Nanobody variants against UPF0235 protein DD714_01125

The target is the bacterial UPF0235 protein DD714_01125: MGLHVRVTPRAKRAAVERLADGGLRVRVTQPPEDGRANAAVIELVAAHFGVPRRAVTIVRGAASRQKLIEIRDG

The starting nanobody, numbered sequentially along its chain, is: QVQLQESGGGLVQAGGSLRLSCTTSGFGNSISAVSWFRQAPGEEREFVGRIIVGDGFIRYADSVKGRFTISRDNAKNTFYLQMNSLKTEDTAVYYCAAFVSTDFRTYWGQGTQVTVSS

The two are predicted to dock like this:
């Protein structure tokens, strides 16, 4: 399953919100450094969908606040 | 303290219907998603569907889409899997699983057997 995710780094608290277009807004507290914000995004998306972290892959936009994420069910 | 209990499994003829229940206790309001999985003998566990509690979004595996429906009864702390137009390929042990985001853990039921005869 593919998702469009808009990331807000350095947020006061972590949060996930479903957007009207079917994508997600993901707020992370981490700074936008290599791997840190992305790791938090993966964890929050995994928690939202109730899947293991390894089921969540950033397939495009690893260095961007707008990401394409693939989720494997299972 | 926390518990999931599946029920409603059994023997049904192909083309028939069955409703599974997943009753939760001890979680309060901490469940963020409930998933259904199934496992046939000699096969890997297969995703069936998931409901996201917070926004009500439901996703189904392609193999069951249009035949299976997930629903919830908040008053009974129960999630349902309505299975229609059953096929022999649907024969499996069915599991519900609850994901709790506050401790980042998945809790599993013991499973209920569904057998579809031709």
């Amino acid at each position: 399953m593919g998702l469009h995710v808009r990331v807000t780094p350095r947020a006061k608290r972590a949060a996930v919100e479903r957007l009207a277009d079917g994508g997600l807004r993901v707020r992370v507290t981490q700074p936008p450094e290599d791997g840190r914000a992305n790791a938090a995004v993966i964890e929050l998306v995994a928690a939202h969908f109730g899947v293991p972290r390894r089921a969540v892959t950033i397939v495009r936009g690893a260095a961007s606040r707008q990401k394409l994420i693939e989720i494997r069910d299972g | 303290q926390v518990q999931l209990q599946e029920s409603g499994g059994g023997l049904v003829q192909a083309g028939g219907s069955l409703r599974l229940s997943c009753t939760t206790s001890g979680f309060g309001n901490s469940i963020s998603a409930v998933s259904w999985f199934r496992q046939a003998p000699g096969e890997e566990r297969e995703f069936v569907g998931r409901i996201i509690v917070g926004d009500g979004f439901i996703r189904y595996a392609d193999s069951v889409k249009g035949r299976f429906t997930i629903s919830r009864d908040n008053a009974k702390n129960t999630f349902y899997l309505q299975m229609n137009s059953l096929k022999t390929e649907d024969t499996a042990v069915y599991y519900c699983a609850a994901f709790v985001s506050t401790d980042f853990r998945t809790y599993w039921g013991q499973g209920t057997q569904v057998t579809v005869s031709s």

All structures are computed, and the effect of each change is inferred from a prediction of the interface rather than measured.

1. What does p.Phe104Arg do in the binder's CDR3 loop? Predicted affinity stays about the same. An aromatic ring gives way to a long, positively charged side chain, but neither version settles reliably on the target, so there are no contacts to compare. The starting nanobody remains the parent sequence, on which the next change is made.

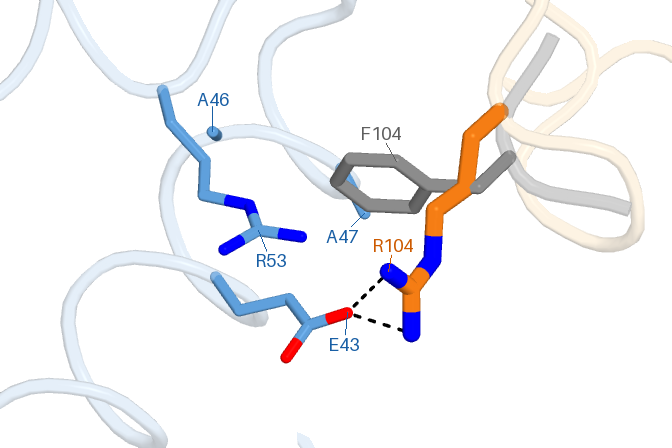
The binder's p.Phe104Arg change, with the old side chain in gray, the new one in orange, and target Glu43, Ala46, Ala47 and Arg53 in blue. Dashes in these pictures mark polar contacts in a single prediction; a bond that most other predictions lack is treated as absent in the text.

2. How does the binder fare with p.Phe57Asp in CDR2? It is predicted to bind worse, and the change is dropped. Aspartate puts a small, negatively charged group in place of a broad hydrophobic ring. Losing that surface may be the cost, though the binder's placement is uncertain before and after.

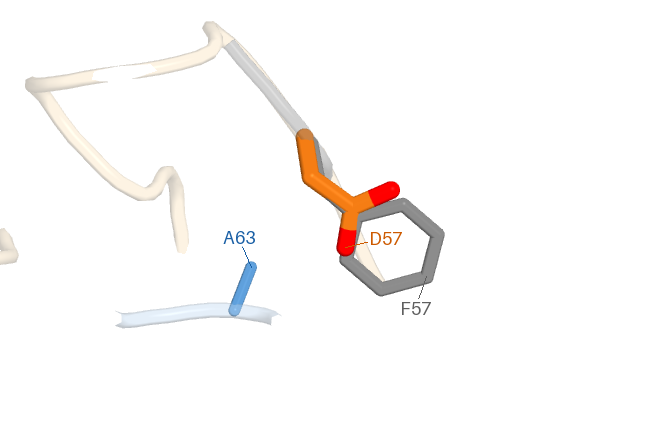
The p.Phe57Asp change with target Ala63, the old binder overlaid on the new pose.

3. What if the same position stays hydrophobic, with p.Phe57Ile? Predicted affinity falls, so Phe57 stays. Isoleucine is nonpolar but branched, whereas phenylalanine offers a flat face. No dependable contacts are available, but the result suggests that hydrophobicity alone cannot stand in for the ring.

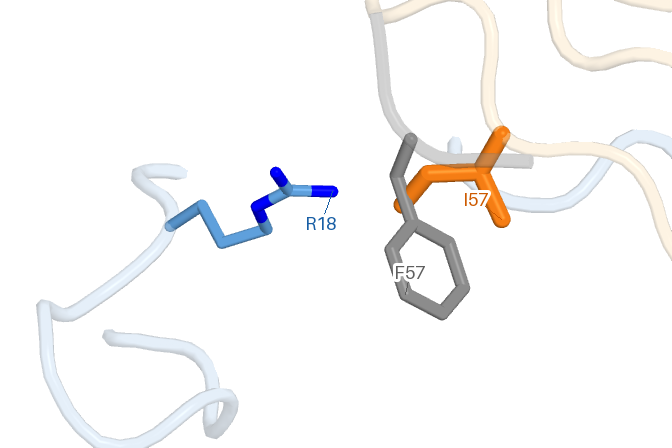
The p.Phe57Ile change beside target Arg18.

4. And a small polar residue there, with p.Phe57Ser? The predicted effect is negative, again without a settled binding mode. Acidic, aliphatic and polar replacements all trail the parent sequence, which points to the size or aromatic character of Phe57 as the useful property.

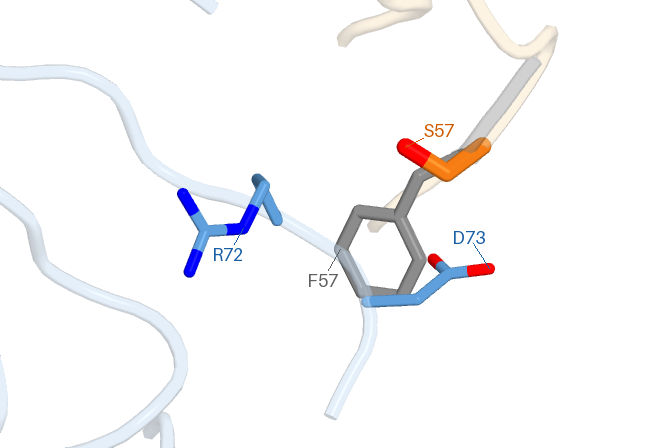
The p.Phe57Ser change with target Arg72 and Asp73, the old binder superposed on the new pose.

5. What follows from p.Arg59Phe, further along CDR2? This change is expected to reduce affinity, and Arg59 is retained. Phenylalanine cannot form the salt bridges or side-chain hydrogen bonds open to arginine. That may matter here, but neither complex is defined well enough to show it.

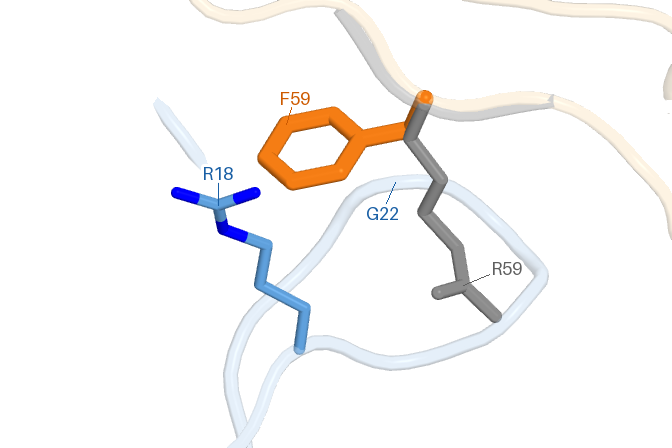
The p.Arg59Phe change with target Arg18 and Gly22, the old binder overlaid on the new pose.

6. How does p.Ile52Arg + p.Phe104Tyr compare with the parent sequence? Predicted binding is weaker, and neither change is kept. One brings a long, charged side chain into CDR2, and the other adds a hydroxyl to a CDR3 ring. With no trustworthy placement and two changes at once, the loss cannot be assigned to either.

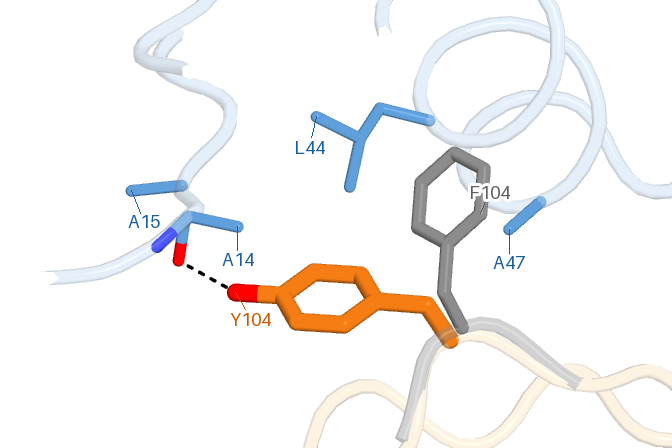
The p.Phe104Tyr change with target Ala14, Ala15, Leu44 and Ala47, the old binder aligned to the new pose.

7. What happens when CDR2 takes two acidic residues, with p.Ile52Asp + p.Phe57Asp? The variant is predicted to bind worse and is set aside. Two hydrophobic side chains become carboxylates, and the interface remains unresolved. Since p.Phe57Asp is unfavorable alone, this round says little about Asp52 itself.

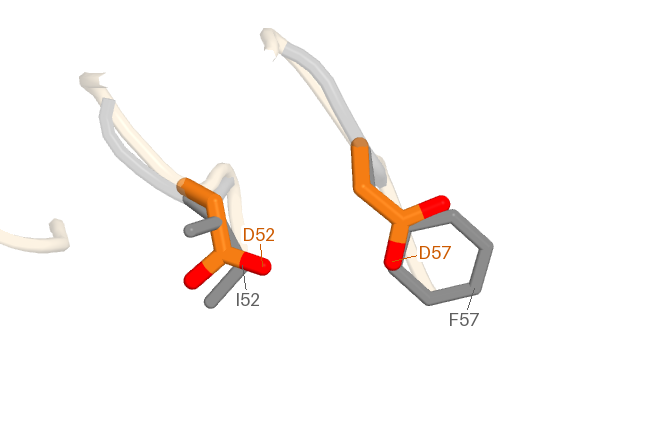
The p.Ile52Asp + p.Phe57Asp changes, the old binder overlaid on the new pose, with no target residue near enough to draw.

8. What is the effect of p.Ile31Leu + p.Ser32Ala in CDR1? Predicted affinity falls, and the parent sequence stands. The first change moves a branch in a hydrophobic side chain, and the second removes a hydroxyl capable of hydrogen bonding. The models are too uncertain to tell which matters.

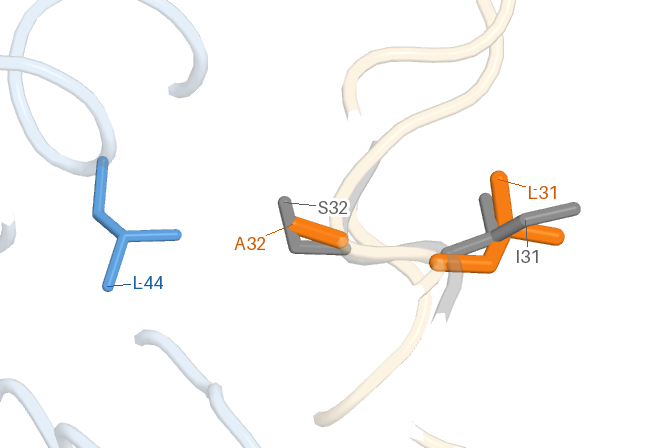
The p.Ile31Leu + p.Ser32Ala changes with target Leu44, the old binder superposed on the new pose.

9. Where does p.Asp55Gln + p.Phe104Arg lead? The predicted effect is negative, so the pair is discarded. CDR2 loses a negative charge while CDR3 gains a positive one. Because p.Phe104Arg alone makes little difference, replacing Asp55 is the likelier cause, although no reliable contacts support that inference.

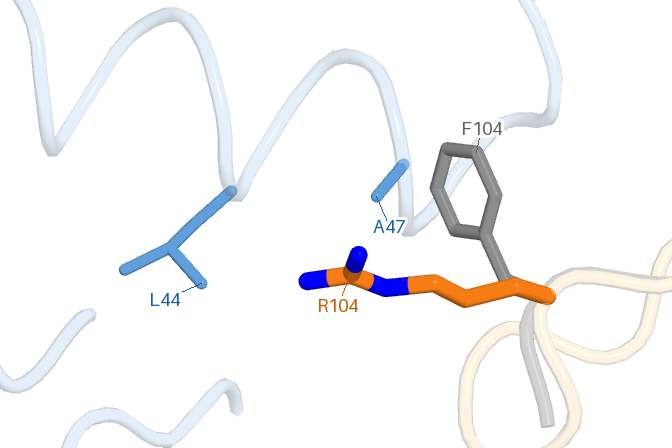
The p.Phe104Arg change with target Leu44 and Ala47, the old binder aligned to the new pose.

10. What comes of p.Ile52Val + p.Phe99Trp? Together they are expected to reduce affinity, leaving the parent sequence as it is. The CDR2 side chain shrinks by one carbon, while the CDR3 ring grows into a bulkier indole. The binder has no firm position on the target, and this round cannot separate the two effects.

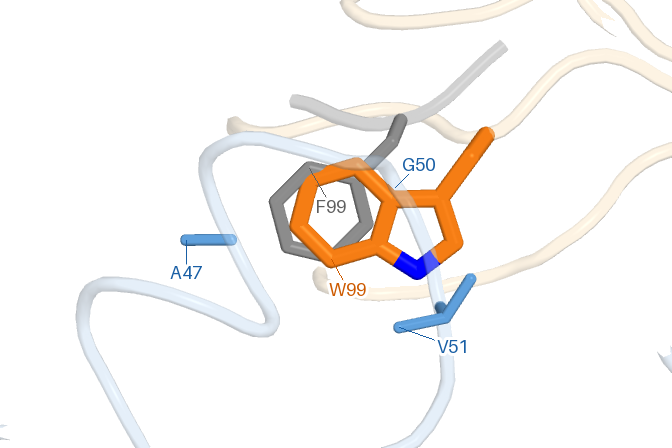
The p.Phe99Trp change beside target Ala47, Gly50 and Val51.

11. How does p.Ile52Leu perform? Predicted binding is weaker, and the change is not carried forward. Leucine matches isoleucine in size and is similarly hydrophobic, but branches further from the backbone. Shape may therefore count at this CDR2 position, though the contacts remain uncertain.

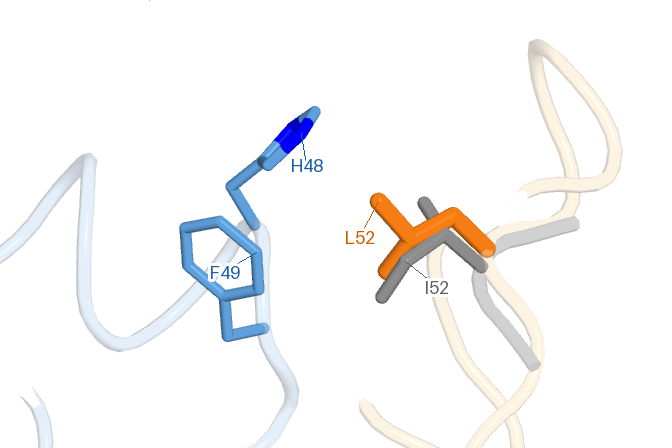
The p.Ile52Leu change beside target His48 and Phe49.

12. What if two serines grow larger, with p.Ser32Leu + p.Ser101Tyr? Predicted affinity falls, and both serines stay. The changes add bulk to CDR1 and CDR3, with no dependable interface to explain the result. Both variants lacking Ser32 fare worse, but each carries a second change that could be responsible.

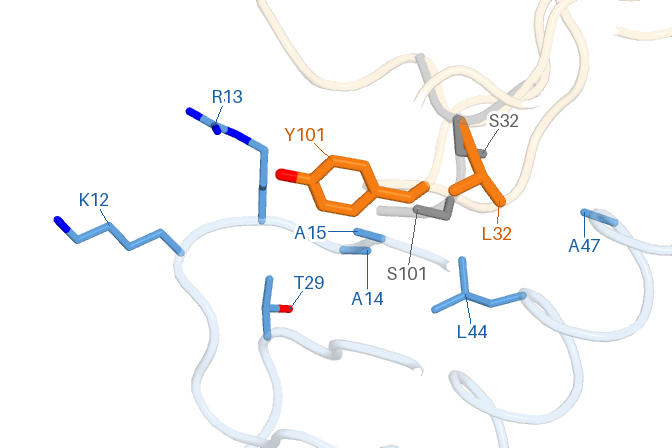
The p.Ser32Leu + p.Ser101Tyr changes with target residues including Lys12, Arg13, Leu44 and Ala47, the old binder overlaid on the new pose.

13. What does p.Ile52Val do by itself? It is predicted to bind better, and this variant becomes the parent sequence. The previously unsettled binder now takes a defined position, with Val52 resting against the target's helix residues His48 and Phe49. Valine keeps isoleucine's branch next to the backbone but is shorter, so it may fit these rings more easily than isoleucine or leucine. The comparison with round 10 also implicates Trp99 in that loss, since the two variants differ only there.

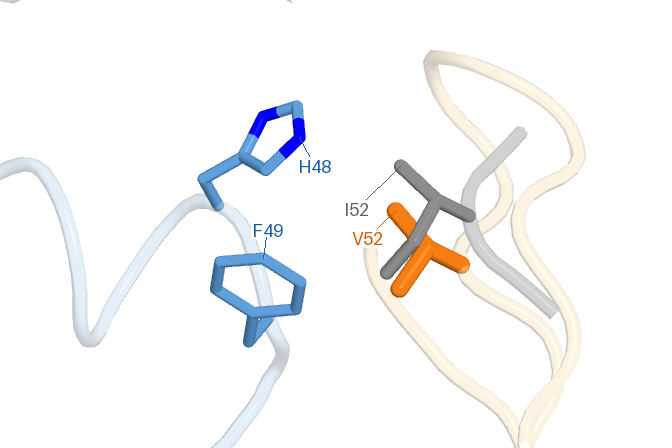
The p.Ile52Val change beside target His48 and Phe49.

14. How does CDR2 respond to p.Asp55Trp + p.Phe57Asp? Predicted binding is far weaker, and the pair is dropped. In the parent sequence, Asp55 lies against target Arg18, forms a salt bridge with it and hydrogen bonds to target His48. The binder's Phe57 nestles against target Met1, Arg18 and Phe49. After the changes, the binder no longer has a reliable placement. Tryptophan cannot supply the salt bridge and aspartate cannot replace the ring's surface, so either or both could account for the loss.

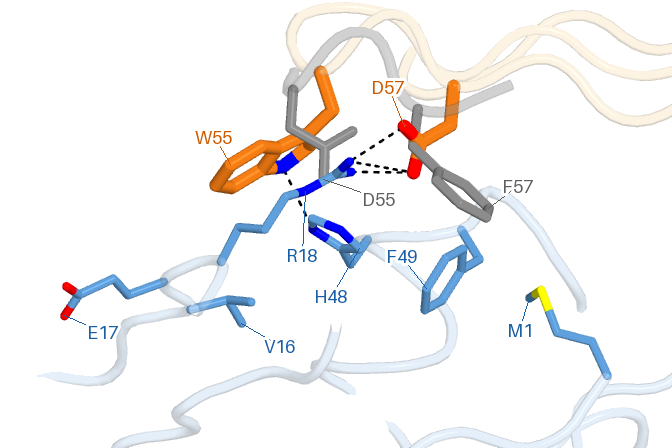
The p.Asp55Trp + p.Phe57Asp changes with target Met1, Val16, Glu17, Arg18, His48 and Phe49.

15. What happens when p.Gly54Gln adds a side chain to CDR2? Predicted affinity rises sharply, and the change joins Val52 in the parent sequence. Gly54 makes no consistent contact with the target, whereas Gln54 hydrogen bonds to the backbone of target Val16, in a strand, and leans on target His48. Glutamine's length and amide tip appear to let it engage strand and helix together.

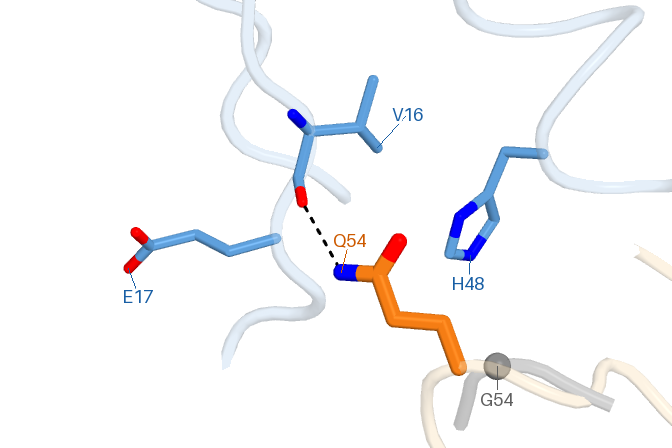
The p.Gly54Gln change beside target Val16, Glu17 and His48.

16. What about p.Val100Ser + p.Ser101Lys in CDR3? The pair is expected to enhance affinity, and both changes are kept. Position 100 has no persistent target contact before or after. Ser101 only grazes target Ala47, Lys101 finds no regular partner, and the binder's Phe104 loses its contact with target Ala46. The contacts therefore do not explain the gain. A more polar loop might adopt a more suitable shape, but neither change can be credited alone.

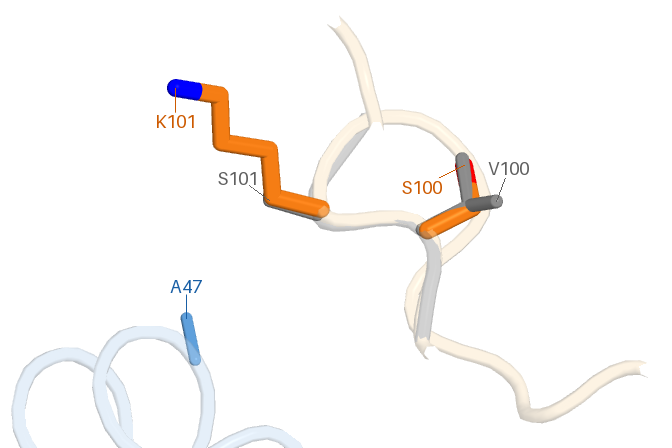
The p.Val100Ser + p.Ser101Lys changes with target Ala47.

The best design overall carries p.Ile52Val + p.Gly54Gln + p.Val100Ser + p.Ser101Lys. It is predicted to bind far better than the starting nanobody, and its interface is modelled with confidence.

Its sequence is: QVQLQESGGGLVQAGGSLRLSCTTSGFGNSISAVSWFRQAPGEEREFVGRIVVQDGFIRYADSVKGRFTISRDNAKNTFYLQMNSLKTEDTAVYYCAAFSKTDFRTYWGQGTQVTVSS

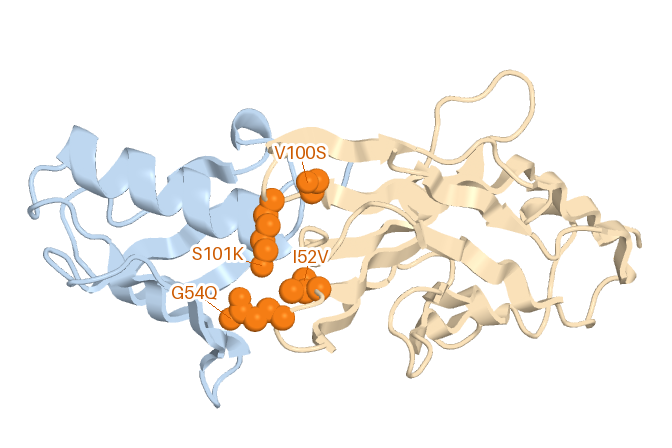
The whole final complex, with the target in pale blue, the binder in pale orange, and side chains that differ from the start as orange spheres.

What, then, does this target want from a binder? The predictions favor a CDR2 that fits closely around target His48 and Phe49. That means a compact, branched hydrophobic residue at binder position 52, and a long polar one at 54 that reaches the backbone of target Val16. They also favor an acid at 55 opposite target Arg18, and an aromatic ring at 57 against target Met1, Arg18 and Phe49. Positive charge suits binder positions 50 and 59, where arginines form salt bridges with target Asp73, although only position 59 is varied here.

Around this core, the binder's Ser32 hydrogen bonds to the backbone of target Ala47. Its Phe99 covers target Ala47 and Gly50, and its Phe104 meets target Glu43, Ala47 and Arg53. The framework residues Phe37 and Phe47, both untested, rest on target Gly74 and Asp73, respectively. Serine and lysine are favored as a pair at binder positions 100 and 101, without lasting contacts of their own.

The predictions argue against leucine at binder position 52, the non-aromatic residues tried at 57, phenylalanine at 59 and tryptophan at 99. Replacing Ser32 or Asp55 also looks unfavorable, though that evidence comes only from paired changes.